Designing a minibinder for a Fur family regulator

The target is a Fur family transcriptional regulator from Alicyclobacillus, or possibly one domain of it.

Target sequence: MDELLQRLRSEGFRMTQERLALLQQFRDIGRIVTPAEMHQIAQERGVSVGLTTVYRLFEALTKVGATVPFLVDGTIYYTFCDADHHHHVICMRCHRLTEVRGCPTYDGLPANWEVQGHRVDWFGVCPECQTDMQQAH

Starting binder sequence: NRRERFFDLLRNRDEARLVDALRDLLRDLARAGLISAEELDDLDDIIDFIARYAGGSTDAFKEFYYAFGFDEKIERLER

Predicted structure:
Amino acid sequence: MDELLQRLRSEGFRMTQERLALLQQFRDIGRIVTPAEMHQIAQERGVSVGLTTVYRLFEALTKVGATVPFLVDGTIYYTFCDADHHHHVICMRCHRLTEVRGCPTYDGLPANWEVQGHRVDWFGVCPECQTDMQQAH
Amino acid sequence: NRRERFFDLLRNRDEARLVDALRDLLRDLARAGLISAEELDDLDDIIDFIARYAGGSTDAFKEFYYAFGFDEKIERLER
């Protein structure tokens, strides 16, 4: 956390008490979100920040590699990305995300690279949503 | 009208013209006093962020449009 905050300050994101609370909520939310969804959740949880602040946070996090956008059914979502071997399984229907322990092995890398990091996310349908799909037809 | 143009450009996936139309809209809103100069600057920077990191997906601009209430703002501007 302290290293991330230092990097965010270097990108010009001033850390107020409200902005720190927003970051902590985003880190702990347990699902992928759009900026509007994150703003709505922050407001519901008593964090008084504007929508522009949520976008500014996501921009700063993207620049330092602590989030990446991904496209799900034509909509751009975000999740917090810790630098320390965080992998996720993301449900394409309910957007719930679960941390996955362990690092996959990958033998398609060019030889003789000094690898300094990786990120792996899986996309699919969670068991709860699979049950719903079977009942819908 | 401006709403119809936005959604036509969105449907056609014409991101460059969509960005231009949004920027023209922001300038018109600021001129009419419906947004402040500070809001104009903030929203313009956000458009740049979306274009840089969500290029090839115009649905991020659709979310931006609704999240910042442009339907209501356009209605006020055009009356």

All structures and binding effects described here come from computation, and none has been measured.

Round 1 makes the replacement R23K in the binder's second helix, where R23 has no steady contact with the target. The variant ranks about the same as the starting design and is not kept. K23 makes no steady contact either, so exchanging one positive side chain for another here probably leaves the interface as it was.

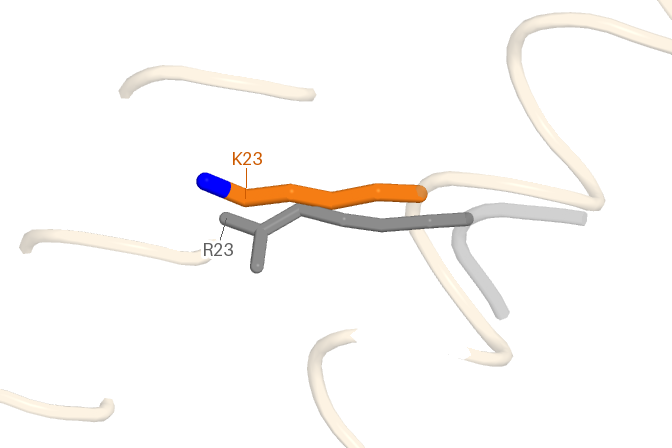
R23K is shown with the old side chain in gray and the new one in orange, while target residues, blue in these close-ups, are too distant to be drawn. Only one of the repeated predictions is pictured each time, with dashes for its possible hydrogen bonds; the discussion ignores those that don't recur across predictions.

Round 2 tries D42S in the third helix, where D42 forms a salt bridge with the target's R56. The variant is predicted to bind more weakly and is dropped. It has no reliable modelled pose. Serine is short and uncharged, so the lost pairing with arginine is the likely cost.

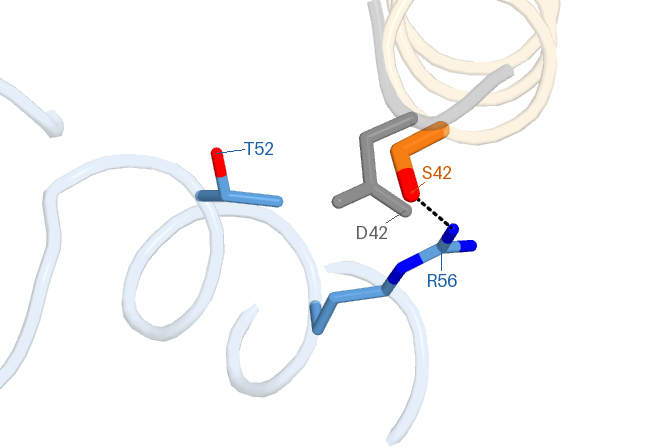
D42S is shown with target residues T52 and R56.

Round 3 combines E38D/I47V/E63Q. Binder residues E38 and I47 have no lasting target contact, while E63, in the fourth helix, rests against the target's T34 and hydrogen-bonds to it. This variant ranks far better and becomes the best design so far, carrying all three replacements forward.

D38 and V47 remain out of contact, but Q63 now lies against the target's I76 and hydrogen-bonds to its backbone. The binder's Y53 also gains contact with the target's K63, and the binder's D59 with L71. Unlike glutamate, glutamine can donate a hydrogen bond, which may suit the exposed backbone of a strand. Since the replacements arrive together, however, none can be given the credit alone.

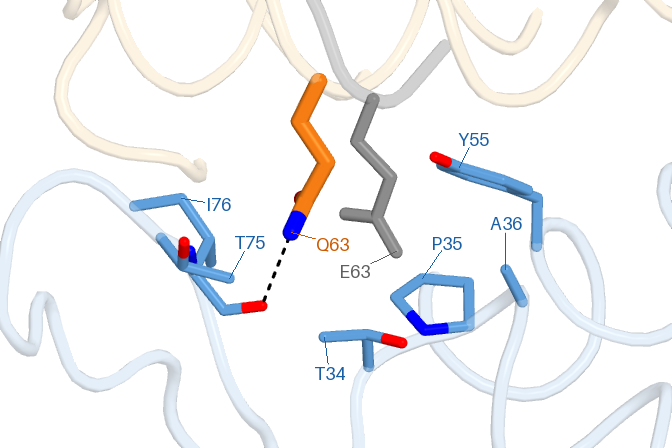
E63Q is shown with target residues including T34, T75 and I76.

Round 4 tests L43G/A60I/F68E. The binder's L43 grazes the target's T52, A60 grazes I76, and F68 sits against L51, T52 and Y55. The combination comes out far behind in the prediction and is discarded. No trustworthy pose emerges. Glutamate puts a charge against a largely nonpolar patch, glycine can weaken a helix, and isoleucine needs more room than alanine, so any of them could contribute.

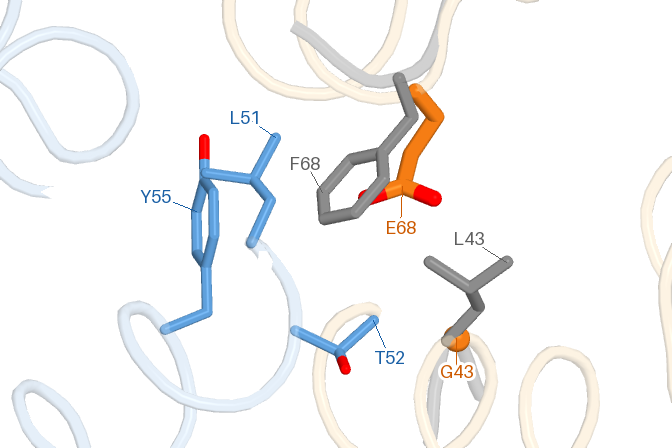
F68E and L43G are shown near target residues L51, T52 and Y55, with the variant laid onto the earlier design's pose.

Round 5 makes D45S. The binder's D45 lies against the target's R56 and forms a salt bridge with it. The ranking is essentially unchanged, and D45 stays. S45 only brushes R56, which suggests that this salt bridge is more dispensable than the one from D42, where serine was tolerated less well.

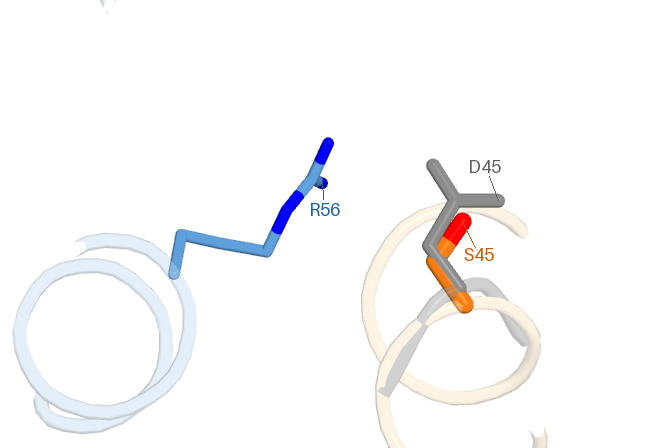
D45S is shown with the target's R56.

Round 6 tries I46T, at a binder residue that nestles against the target's T52 and Y55. The variant scores below the best design so far and is set aside. T46 keeps the contact with Y55 but loses T52, and the binder's D45 no longer packs against R56. Threonine is branched like isoleucine but smaller and more polar, so it probably fills this spot less well.

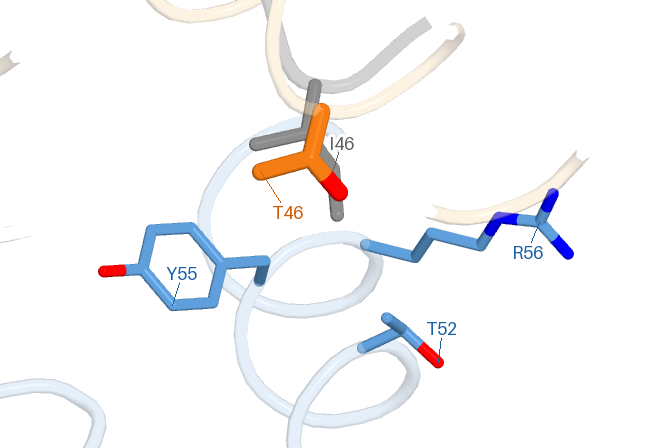
I46T is shown with target residues T52, Y55 and R56.

Round 7 replaces the same isoleucine, with its contacts to the target's T52 and Y55, by making I46F. Predicted binding is much weaker, so I46 remains. The variant cannot be placed on the target with confidence. Being nonpolar is evidently not enough, and a broad, rigid ring may be the wrong shape for the space.

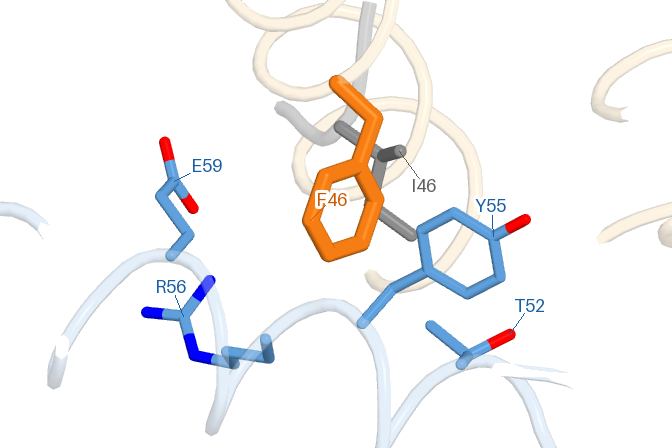
I46F is shown with target residues T52, Y55, R56 and E59.

Round 8 brings together D45I/Y53E/Q63V. Beforehand, the binder's D45 pairs with the target's R56, Y53 leans on T62 and K63, and Q63 touches I76 and bonds to its backbone. The variant ranks far worse, and none of its replacements is kept. Its pose is uncertain. Valine cannot make the side-chain hydrogen bond of glutamine, but a salt bridge and an aromatic ring are removed as well, so the cause cannot be isolated.

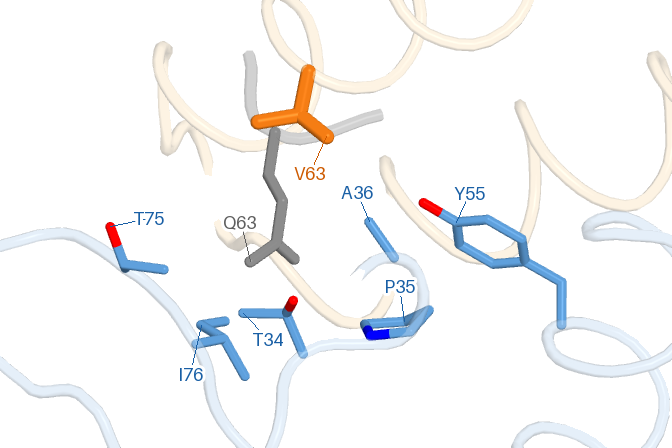
Q63V is shown with target residues including T34, T75 and I76.

Round 9 makes A67F in the fourth helix, where the binder's alanine lightly touches the target's L51 and Y55. The variant comes out behind in the prediction and is not adopted. F67 reaches P35, A36, H39, L51 and Y55 on the target. The binder's F49 and I50 also gain contact with Y55, while its D59 loses L71. The ring may shift the binder into a less favorable seat, a reminder that touching more of the target need not improve a design.

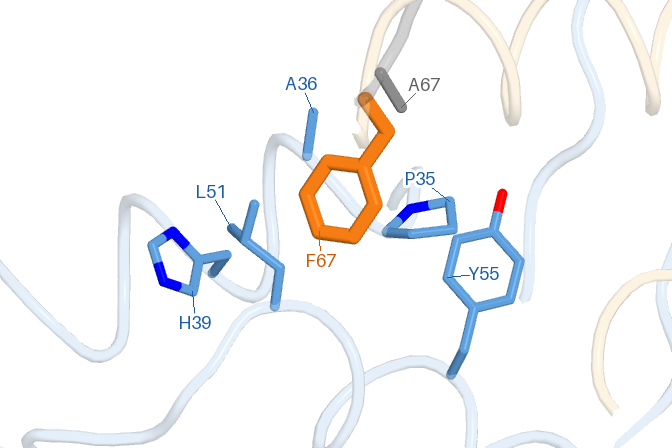
A67F is shown with target residues P35, A36, H39, L51 and Y55.

Round 10 tests L43H, at a binder residue that only skims the target's T52. It ranks worse, and leucine is retained. H43 skims T52 just as lightly, so the contacts do not explain the result. Leucine may be better at supporting the binder's own fold.

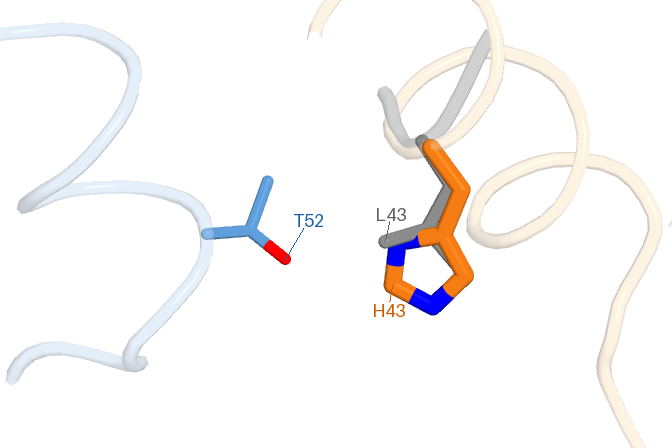
L43H is shown with the target's T52.

Round 11 tries Q63D, changing the binder glutamine that lies on the target's I76 and hydrogen-bonds to its backbone. This variant is predicted to bind far more weakly and is dropped. D63 makes only glancing contact with T75, and the binder's Y53 loses the target's K63. Aspartate is shorter and has no side-chain donor, so it probably cannot reproduce the link to the strand.

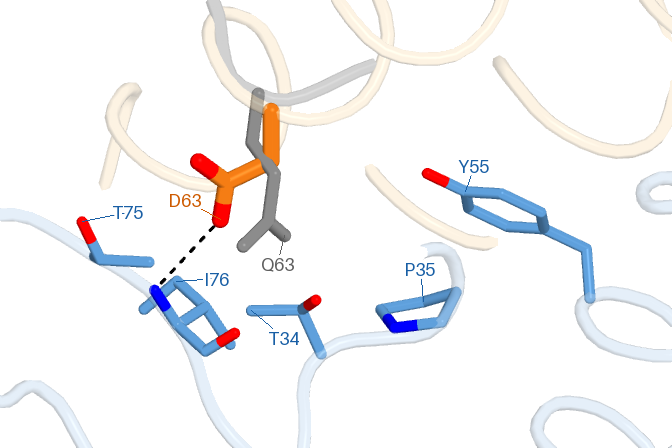
Q63D is shown with target residues including Y55, T75 and I76.

Round 12 combines L43F/D45V/F68W. The binder's L43 is in faint contact with the target's T52, D45 pairs with R56, and F68 covers L51, T52 and Y55. The combination scores far below the best design so far and is discarded. The prediction offers no dependable pose. The larger side chains at 43 and 68 might crowd the area around T52, and valine is a poor helix former, but their effects cannot be separated.

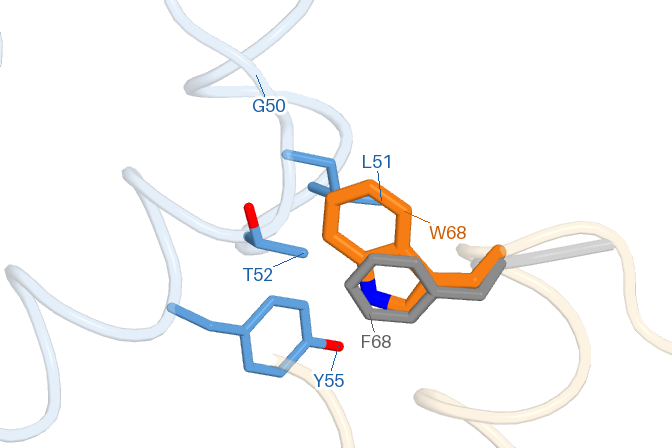
F68W is shown near target residues G50, L51, T52 and Y55, with the variant laid onto the earlier design's pose.

Round 13 makes F68I alone, again changing the binder ring that rests on the target's L51, T52 and Y55. The variant ranks worse, so F68 stays. I68 just brushes L51 and T52, and the binder's Y53 loses contact with the target's K63. Isoleucine is nonpolar, but its short, branched shape probably lacks the reach to sit firmly on this patch.

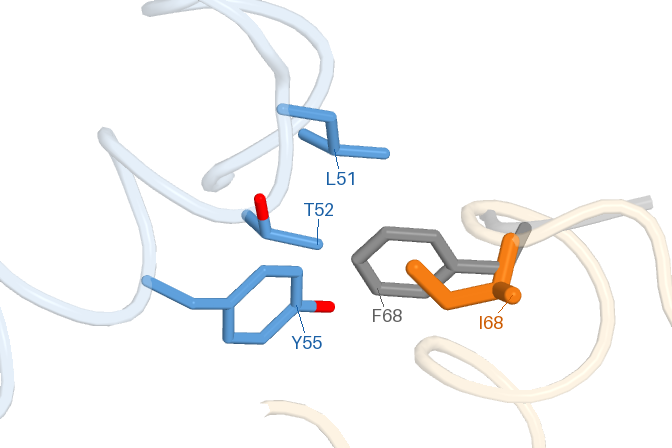
F68I is shown with target residues L51, T52 and Y55.

Round 14 tries F61L in the fourth helix, where the binder's F61 has no steady contact with the target. The variant comes out ahead in the prediction, and L61 is carried forward in the best design so far. Leucine has no steady target contact either, so the contacts leave the gain unexplained. Better packing within the binder is one possibility.

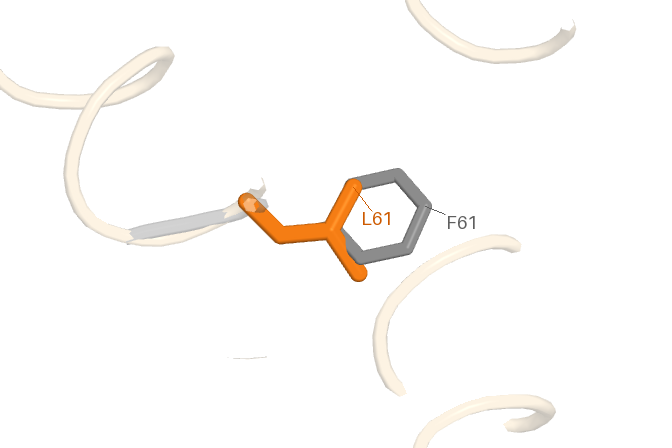
F61L is shown, with no target residue close enough to be drawn.

Round 15 tests I46H, at the binder position that packs against the target's T52 and Y55. It ranks much worse and is not kept. H46 touches Y55 and R56 and hydrogen-bonds to the target's E59, but it loses T52. The new bond apparently does not make up for the lost nonpolar fit. Taken with threonine and phenylalanine, this suggests that the site favors a medium-sized aliphatic side chain.

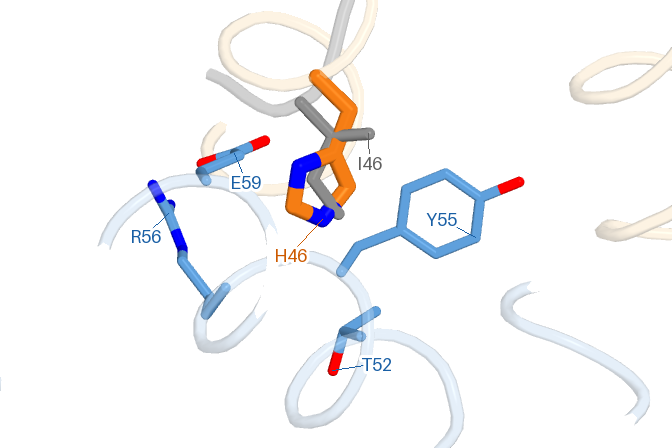
I46H is shown with target residues T52, Y55, R56 and E59.

Round 16 makes F68M, replacing the binder's ring on the target's L51, T52 and Y55. The two designs come out about level in the prediction, and F68 is retained. M68 packs only against L51, while the binder's I46 gains contact with R56. Methionine is longer and more flexible than isoleucine, which may let it settle on L51. An aromatic ring therefore seems optional here.

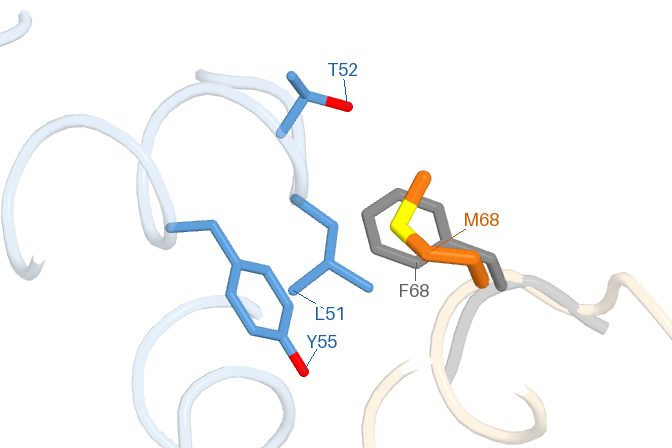
F68M is shown with target residues L51, T52 and Y55.

Round 17 tries Q63S, at the binder residue that touches the target's I76 and bonds to its backbone. The variant scores far below the best design so far and is set aside. S63 merely grazes Y55 and T75. Serine can donate a hydrogen bond but is probably too short to reach I76. Together with aspartate, it suggests that glutamine's length matters as well as its amide group.

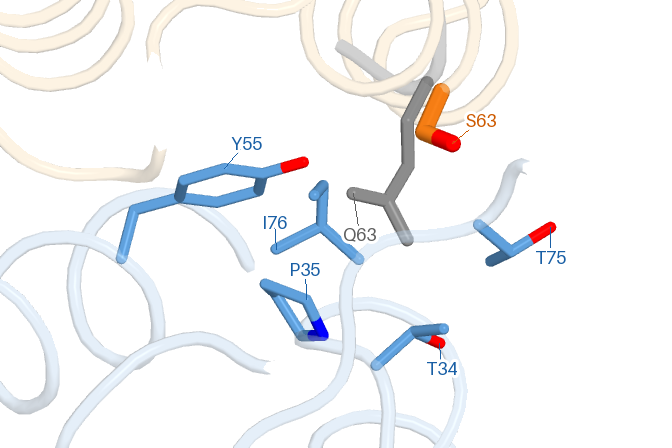
Q63S is shown with target residues including Y55, T75 and I76.

Round 18 makes I50L in the third helix, where the binder's I50 rests against the target's Y55. The variant is predicted to bind more tightly and becomes the best design so far. L50 keeps the contact with Y55, while the binder's D42 gains contact with T52 and its I46 with R56. Leucine branches farther from the backbone and favors helices more than isoleucine does, which may let this helix settle more closely on the target.

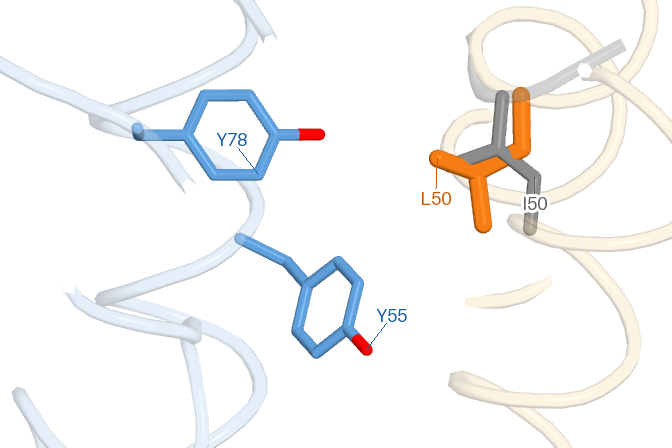
I50L is shown with target residues Y55 and Y78.

The best design overall carries E38D/I47V/I50L/F61L/E63Q. It ranks far better than the starting design, and its interface is predicted with confidence.

Final binder sequence: NRRERFFDLLRNRDEARLVDALRDLLRDLARAGLISADELDDLDDIVDFLARYAGGSTDALKQFYYAFGFDEKIERLER

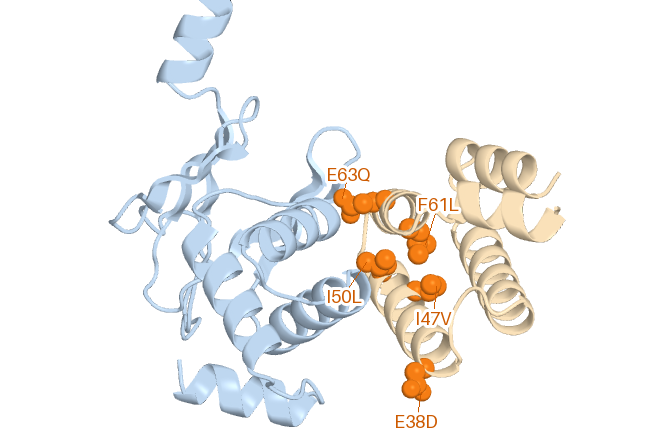
The whole final complex is shown with the target in pale blue, the binder in pale orange, and the side chains that differ from the start as orange spheres.

Against this target, the predictions favor nonpolar side chains of the right shape around its L51, T52 and Y55. On the binder, that means isoleucine at 46, leucine at 50, and phenylalanine or methionine at 68. The binder's F64 also rests on Y55, and its F49 on the target's E59 and T62, although neither was varied.

The favored polar contacts are an aspartate at binder position 42 to pair with the target's R56, and a glutamine at 63 to reach the backbone of I76. The aspartate at 45 also pairs with R56 but can give way to serine. The binder's D59, never varied, lies against the target's L71, G74 and I76. At binder positions 43 and 61, which make little or no contact, leucine ranks best among the residues tried.

The predictions argue against serine at binder position 42, rings or a small polar residue at 46, short side chains at 63, a bulky ring at 67 and isoleucine at 68. They favor side chains that fit this surface closely over those that simply add contacts.